# Editing a minibinder against an HTH arsR-type domain-containing protein

The target is an HTH arsR-type domain-containing protein from Methanococcoides alaskense.

Target sequence: MSFLRKSGCRHILLQLLNNPGLNNKELSQAVGLSPSTISWNLNKLVEAGIIEREKTGRISKFTINDPSAIAELLICYKESFLDTLVDGFIEMWEFKNPK

Starting binder: SPSKEFYEDFIAKVAEEFFRESVKTGKIFTYADFLRTVKRRLNENGVTDPKAIELTTDSAFLAYTMLRKAHEEEEKKRNQ

Computed backbone of the complex, before any changes:
Amino acid sequence: MSFLRKSGCRHILLQLLNNPGLNNKELSQAVGLSPSTISWNLNKLVEAGIIEREKTGRISKFTINDPSAIAELLICYKESFLDTLVDGFIEMWEFKNPK
Amino acid sequence: SPSKEFYEDFIAKVAEEFFRESVKTGKIFTYADFLRTVKRRLNENGVTDPKAIELTTDSAFLAYTMLRKAHEEEEKKRNQ
């Protein structure tokens, strides 16, 4: 939960959910953060067991261990927006089950 | 300040536009692509608050990601 309050971690997770298996350079470009900032956030996410690092030589690629669980957390994470914007997204995506 | 309905419509429009272009061209758009577009369009509507821009971007990119994943699953079923 606390990792989603950190914009760096949240943006990396959003990006990896969309396109898994990115390396540090690709993530830096895709998220718009420096390589050192990306690396610091990636290490935090690996330490928390949220993403997995797969290293081949000098290059590490990152994937989310449980993409469905992270997607559900992001959908339910209401601190990023008022309930109506998050709820509007849920209704648009999972139409038919008002809560 | 813009209304709740403004943000809902804005998010849906941006997500749909990026999704349609992604399907058409095969390009996978990034968070930075969304941030650039959302910031520009919100600024054009008088919204400059960085927090509003960030939260709107997060929501639009998540919506886009979910659309892409649903589309990829439909394509897999058609190709089986």

All structures and outcomes here are computed by a structural model, so they are plausible but have not been verified by measurement.

## Step 1: Glu8 to Phe

Changing Glu8 to Phe in the binder's first helix reduces predicted binding. The glutamate has no steady contact with the target, so lost contacts don't explain the result, and the model cannot place the variant reliably. The starting design stays.

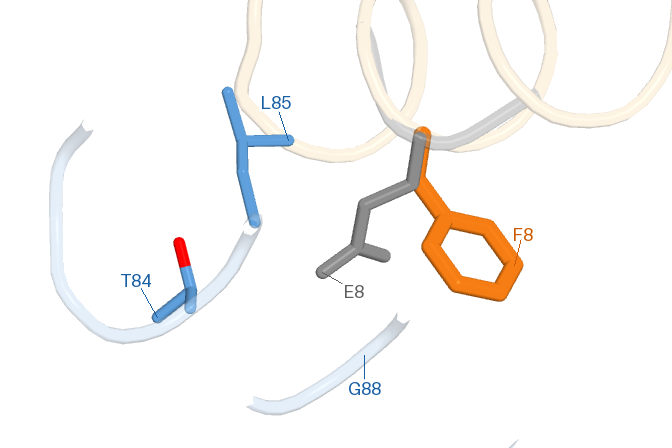
Binder Glu8 to Phe, overlaid on the earlier pose near target Thr84, Leu85 and Gly88, with the old side chain gray, the new one orange and target residues blue. Throughout, dashed lines are the polar contacts of just the one model drawn; only those that persist from model to model count as bonds in the text.

## Step 2: Ala32 to Asp, Leu62 to Ile, Ala63 to Ile

This variant ranks lower, and its position on the target is uncertain. In the starting binder, Ala32 makes a backbone hydrogen bond with target Ala30, Leu62 rests against target Leu14, Leu74 and Ile75, and Ala63 has no lasting contact. Isoleucine branches closer to the backbone than leucine and may fit that greasy patch less well, though any of the edits could be responsible.

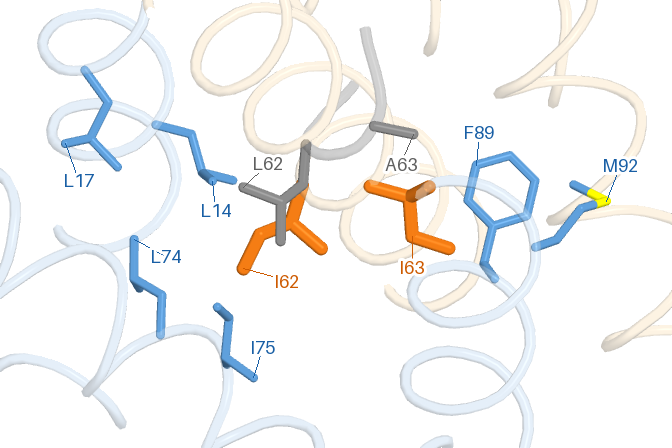
Binder Leu62 to Ile and Ala63 to Ile, with target Leu14, Leu17, Leu74 and Ile75.

## Step 3: Glu54 to Leu, Leu62 to Ile, Leu67 to Phe

Predicted binding falls sharply, leaving no dependable pose. Binder Glu54 forms a salt bridge with target Arg10 and a hydrogen bond with target His11, and a leucine side chain can make neither. That is a plausible cost, but it is mixed with the changes at Leu62 and at Leu67, which has no steady target contact.

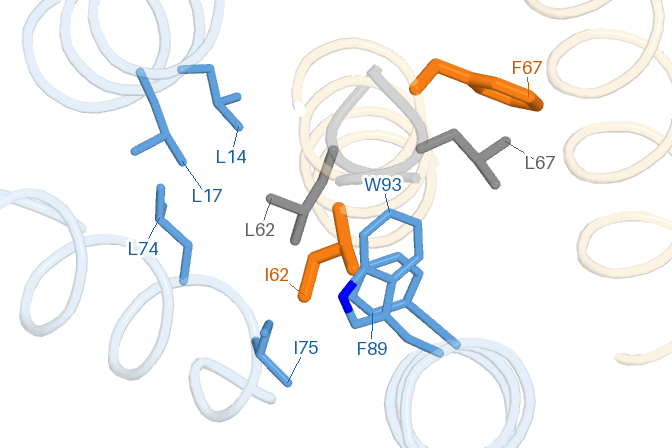
Binder Leu62 to Ile and Leu67 to Phe, overlaid on the earlier pose near target Leu14, Leu74, Phe89 and Trp93.

## Step 4: Tyr31 to Ser, Asp58 to Val, Leu67 to Trp

The combination is computed to be unfavorable, and no clear binding mode emerges. Binder Tyr31 and Asp58 both hydrogen-bond to target His11, and Asp58 also pairs with target Arg10. Serine lacks tyrosine's reach and valine has no charge, so this polar network probably suffers. The tryptophan's share is unknown.

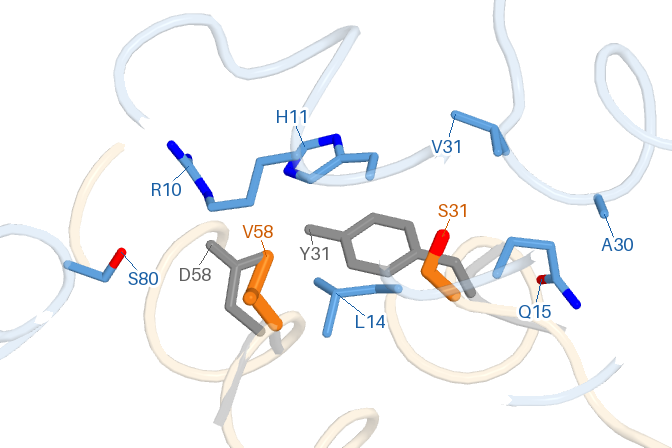
Binder Tyr31 to Ser and Asp58 to Val, overlaid on the earlier pose beside target Arg10, His11, Leu14 and Gln15.

## Step 5: Ala32 to Val, Glu54 to Leu, Phe61 to Gln

These edits rank far lower, with no trustworthy pose. Alongside the change at Ala32, the binder again gives up Glu54's charge. It also trades the Phe61 ring, which lies across target Leu14, Gln15 and Asn18, for a polar side chain that would likely cover that surface less well.

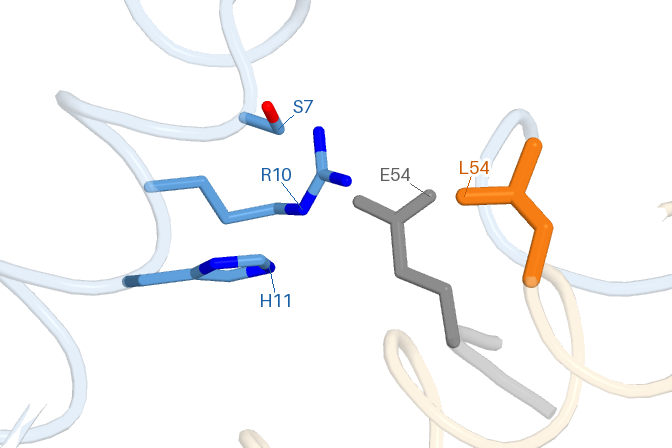
Binder Glu54 to Leu, overlaid on the earlier pose by target Ser7, Arg10 and His11.

## Step 6: Tyr7 to Met, Glu54 to Tyr, Leu62 to Arg

Predicted binding is greatly reduced, and the placement is uncertain. Binder Tyr7 normally touches target Leu85. Tyrosine at 54 cannot replace the salt bridge to target Arg10, and arginine at 62 would bring a charge into a hydrophobic patch. Every variant that removes Glu54 has fared badly, although none removes it alone.

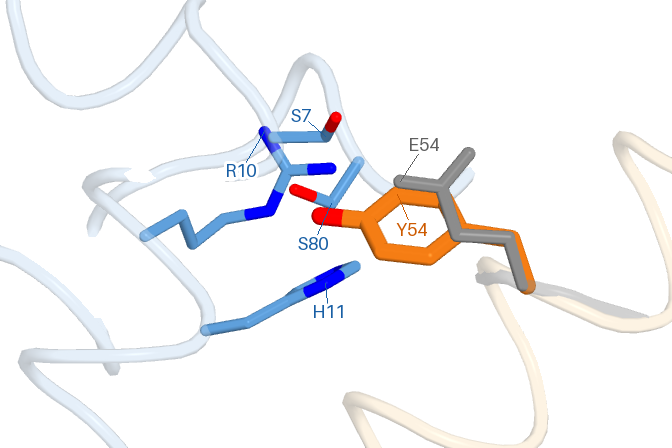
Binder Glu54 to Tyr, overlaid on the earlier pose by target Ser7, Arg10 and His11.

## Step 7: Thr65 to Ala

With this edit in the third helix, predicted binding is greatly improved. Threonine touched target Leu17 and Asn18 and hydrogen-bonded to Asn18, while alanine keeps only a simple contact with Asn18. Elsewhere, the backbone of binder Phe29 gains a hydrogen bond to Asn18, and binder Tyr7 reaches target Leu82.

One reading is that removing the hydroxyl frees Asn18 for a better partner. Ala65 is carried forward in the best design so far.

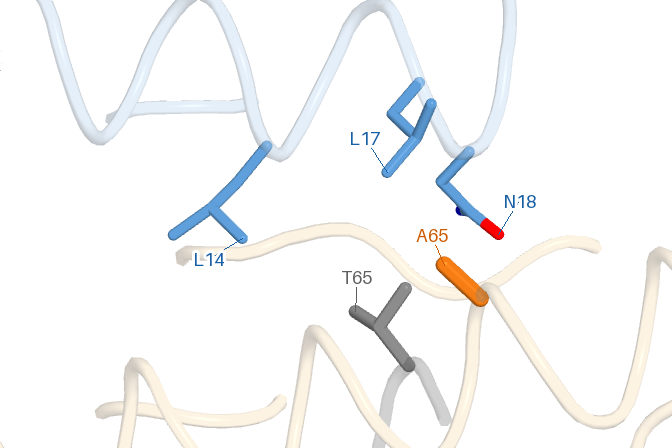
Binder Thr65 to Ala, with target Leu14, Leu17 and Asn18.

## Step 8: Leu62 to Phe

The variant ranks far below the best design so far. The ring keeps leucine's contacts with target Leu14 and Ile75 and adds Leu17 and Ala71, but loses Leu74. It may sit differently in the patch, though the contacts alone hardly explain so large a drop.

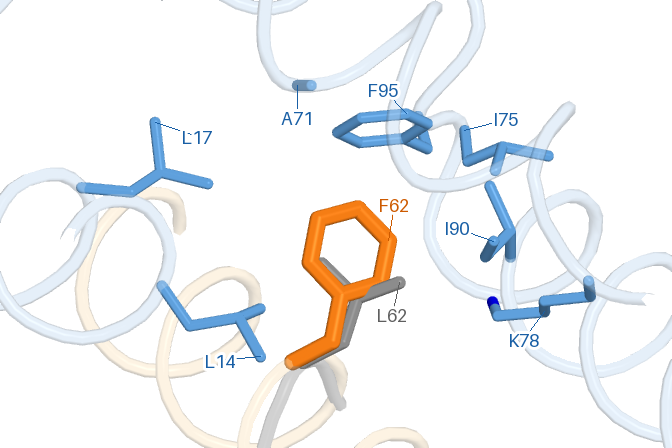
Binder Leu62 to Phe near target Leu14, Leu17, Ala71 and Ile75, with the old binder overlaid on the new pose.

## Step 9: Lys4 to Arg, Leu35 to Phe, Ser59 to Leu

Together these are computed to be strongly unfavorable, and the model finds no convincing pose. Binder Lys4 forms a salt bridge with target Asp83 and touches Val86, binder Ser59 meets target Lys78, and binder Leu35 has no steady contact. All the replacements are larger, so crowding is possible, but its source can't be identified.

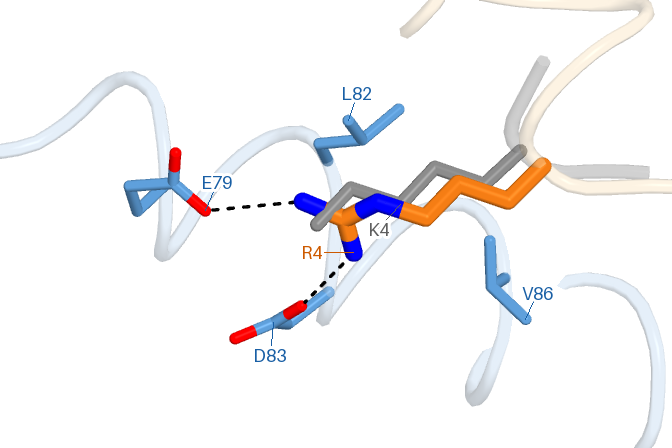
Binder Lys4 to Arg, with target Glu79, Leu82, Asp83 and Val86.

## Step 10: Lys4 to Arg

On its own, this edit reduces predicted binding. Arginine keeps the contacts with target Asp83 and Val86, and adds a salt bridge to Glu79 and a contact with Leu82. Binder Tyr7, however, loses its hold on Leu82. Exposed salt bridges often earn little because water competes for the charges, so the gains may not cover that loss.

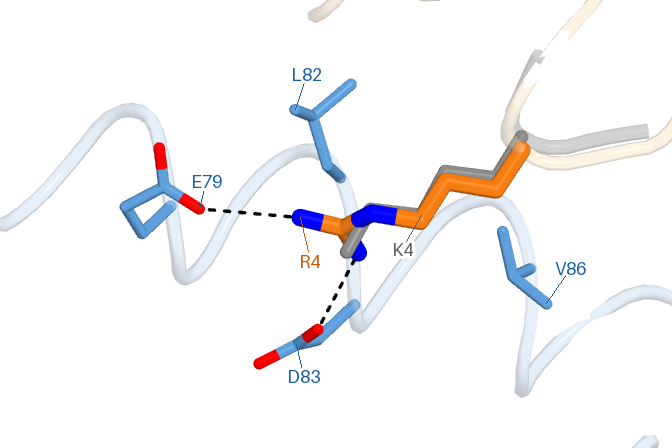
Binder Lys4 to Arg beside target Glu79, Leu82, Asp83 and Val86.

## Step 11: Ser1 to Asp, Thr30 to Val, Arg68 to Val

This set ranks much lower and cannot be placed with confidence. Binder Ser1 touches target Phe89, and binder Thr30 touches target Ala30. The clearest chemical loss is Arg68, which hydrogen-bonds to target Asn18, including its backbone. Valine's side chain cannot do that, though the other edits may contribute.

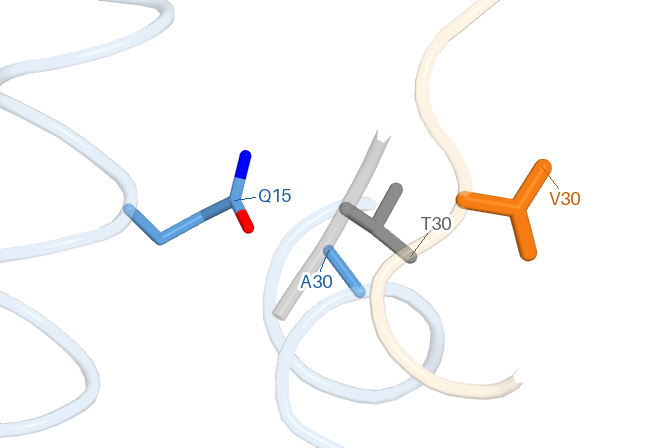
Binder Thr30 to Val, overlaid on the earlier pose near target Gln15 and Ala30.

## Step 12: Ser1 to Gly, Arg36 to Lys, Arg68 to Tyr

Predicted binding drops steeply, and the pose is unresolved. Glycine removes the small side chain near target Phe89, while binder Arg36 has no steady contact to lose. Tyrosine at 68 can donate a hydrogen bond, but its rigid ring may not reach target Asn18 as flexible arginine does.

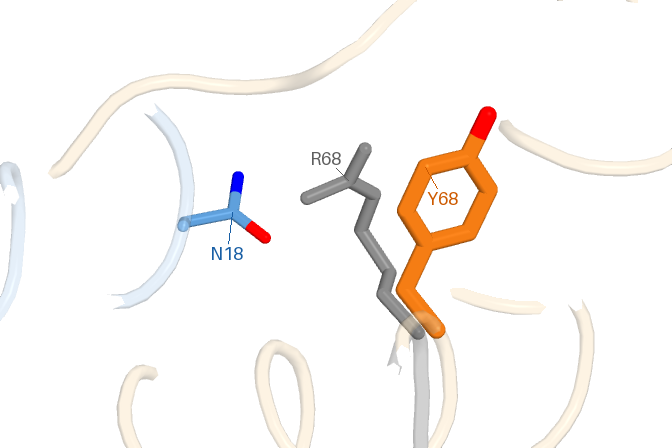
Binder Arg68 to Tyr, with target Asn18.

## Step 13: Ser59 to Leu

This edit is computed to be highly unfavorable. Serine touches target Lys78, and leucine extends that to Phe81 and Leu82. Binder Lys4 and Glu8 also gain contact with Leu82. In exchange, binder Tyr7, Tyr31 and Leu55 lose target Leu82, Leu14 and Phe81, respectively. With these neighbors, the larger side chain seems to displace existing packing.

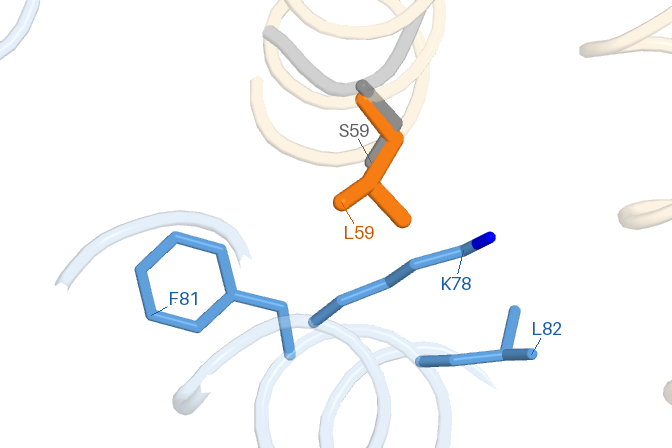
Binder Ser59 to Leu, with target Lys78, Phe81 and Leu82.

## Step 14: Lys4 to Arg, Ala32 to Leu, Leu62 to Phe

The trio ranks higher and becomes the best design so far. Arg4 pairs with target Glu79 and Asp83. Leu32 retains the backbone hydrogen bond to target Ala30 and adds contact with Gly32. Phe62 reaches target Leu17 and Ala71 while keeping Leu14, Ile75 and, this time, Leu74.

Binder Ser59 and Met66 gain contact with target Phe81 and Leu17, respectively, while binder Tyr7 and Tyr31 lose Leu82 and Leu14. Arg4 and Phe62 each ranked lower alone, so the benefit may come from Leu32 or from the combination.

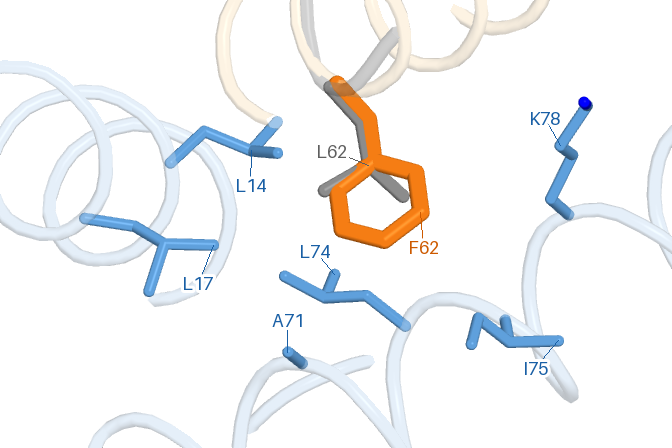
Binder Leu62 to Phe, with target Leu14, Leu17, Ala71, Leu74 and Ile75.

## Step 15: Ile28 to Ser, Lys51 to Phe, Phe62 to Tyr

Predicted binding is much reduced, without a reliable pose. Binder Ile28 touches target Asn19, and binder Lys51 lies against target Ile90 and Glu94. Tyrosine at 62 would push a hydroxyl into a nonpolar patch, a plausible penalty that can't be separated from the other changes.

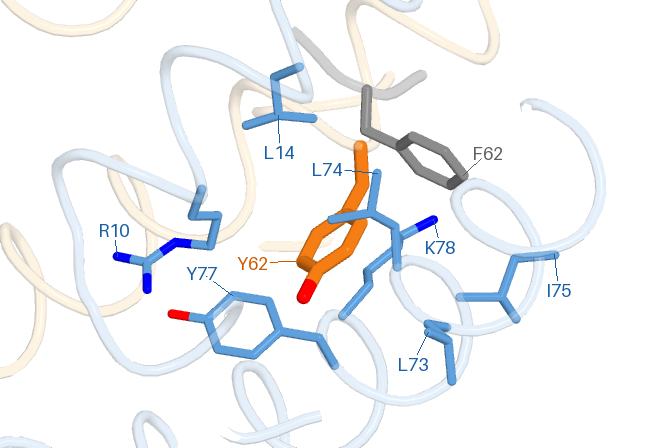
Binder Phe62 to Tyr, overlaid on the earlier pose near target Leu14, Leu74, Ile75 and Lys78.

## Step 16: Leu32 to Asn, Phe62 to Ile, Arg68 to Tyr

The result ranks far lower, and its binding mode is unclear. The edits replace the leucine beside target Gly32, the ring spanning the target's Leu14 and Ile75 patch, and the arginine bonded to target Asn18. Ile62 and Tyr68 have each appeared only in lower-ranked variants, always with other edits.

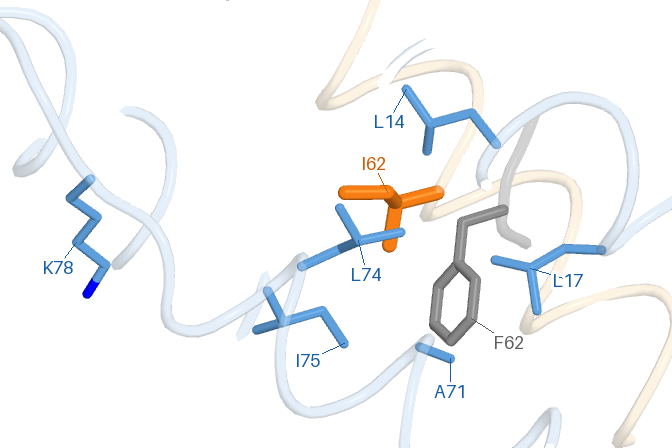
Binder Phe62 to Ile, with target Leu14, Leu17, Ala71, Leu74 and Ile75.

## Step 17: Leu32 to Pro, Leu55 to Arg, Tyr64 to Phe

These changes are computed to be very unfavorable, and no pose stands out. Proline has no backbone NH, which could break position 32's hydrogen bond with target Ala30. Arginine puts a charge where binder Leu55 meets target Tyr77 and Phe81. Binder Tyr64, which touches target Asn18, loses only its hydroxyl.

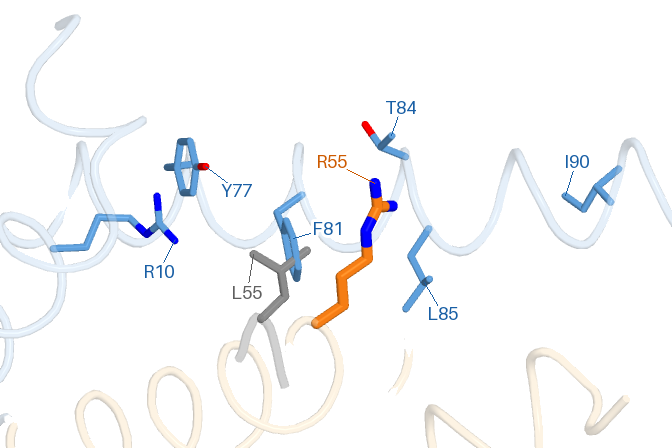
Binder Leu55 to Arg, with target Arg10, Tyr77, Phe81 and Leu85.

## Step 18: Ser59 to Leu

Made on the current best design, this edit again cuts predicted binding heavily. Serine already touches target Lys78 and Phe81, and leucine may be hard to accommodate without other adjustments. The variant's placement is too uncertain to check that idea.

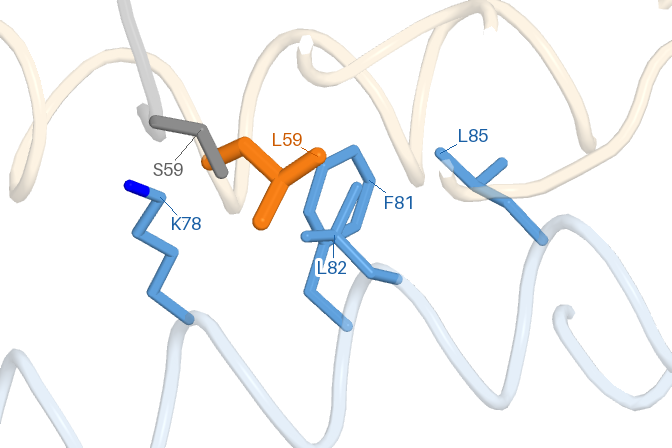
Binder Ser59 to Leu, overlaid on the earlier pose near target Lys78, Phe81, Leu82 and Leu85.

## Step 19: Ser59 to Leu, Ala63 to Ser, Ala65 to Ile

Predicted binding is improved, and all three edits are kept. Leu59 covers target Lys78, Phe81 and Leu82. Ile65 extends alanine's contact with target Asn18 to Leu14 and Leu17, while Ser63, like the alanine before it, has no steady contact. Binder Leu55 gains target Thr84, and binder Ile28, Phe62 and Tyr64 lose target Asn19, Leu17 and Asn18, respectively.

Leu59 ranked far lower alone on the same design, so Ser63, Ile65 or both appear to change the fit. Ile65 also suggests that threonine's drawback was its polarity more than its size.

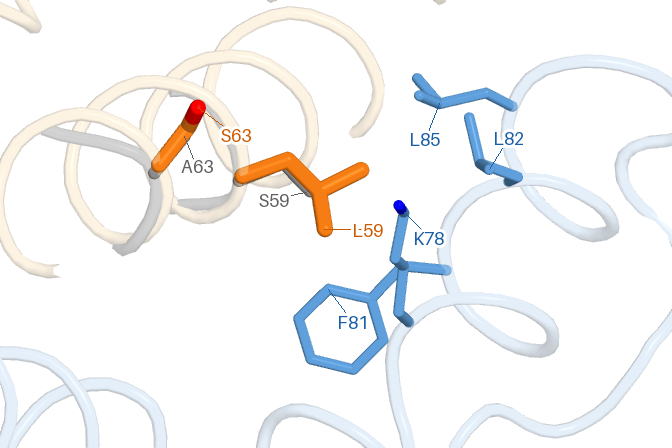
Binder Ser59 to Leu and Ala63 to Ser, with target Lys78, Phe81, Leu82 and Leu85.

## What this target wants

The design from step 19 is the best overall. It ranks far above the start and has a confidently predicted interface, carrying Arg4, Leu32, Leu59, Phe62, Ser63 and Ile65.

Final binder: SPSREFYEDFIAKVAEEFFRESVKTGKIFTYLDFLRTVKRRLNENGVTDPKAIELTTDLAFFSYIMLRKAHEEEEKKRNQ

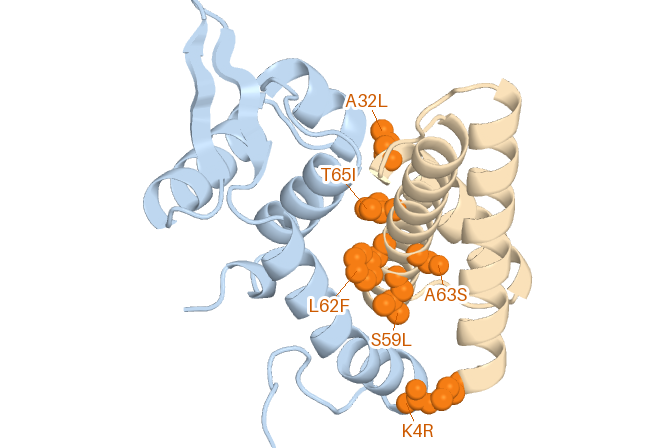
The final complex, with the target pale blue, the binder pale orange and side chains that differ from the start as orange spheres.

The predictions favor a hydrophobic face on the binder's third helix. Leu55 and Leu59 cover the area around target Phe81, while Phe61, Phe62 and Ile65 surround target Leu14, with Phe62 extending to Leu74 and Ile75. Position 65 does well with a nonpolar side chain, and removing its threonine is the only edit that improves predicted binding alone.

Around that face, the predictions favor keeping the polar anchors: acidic Glu54 and Asp58 for target Arg10 and His11, Tyr31 for His11, and Arg68 for Asn18. Backbone hydrogen bonds from binder Phe29 and Leu32 hold target Asn18 and Ala30, and a basic residue at 4 faces target Glu79 and Asp83.

The predictions argue against removing those anchors, putting charged or polar groups at 55, 61 or 62, and placing proline at 32, though all of that evidence comes from combined edits. Extra contacts are no guarantee either: Arg4, Leu59 and Phe62 each rank lower alone, and are favored only in combination with other edits.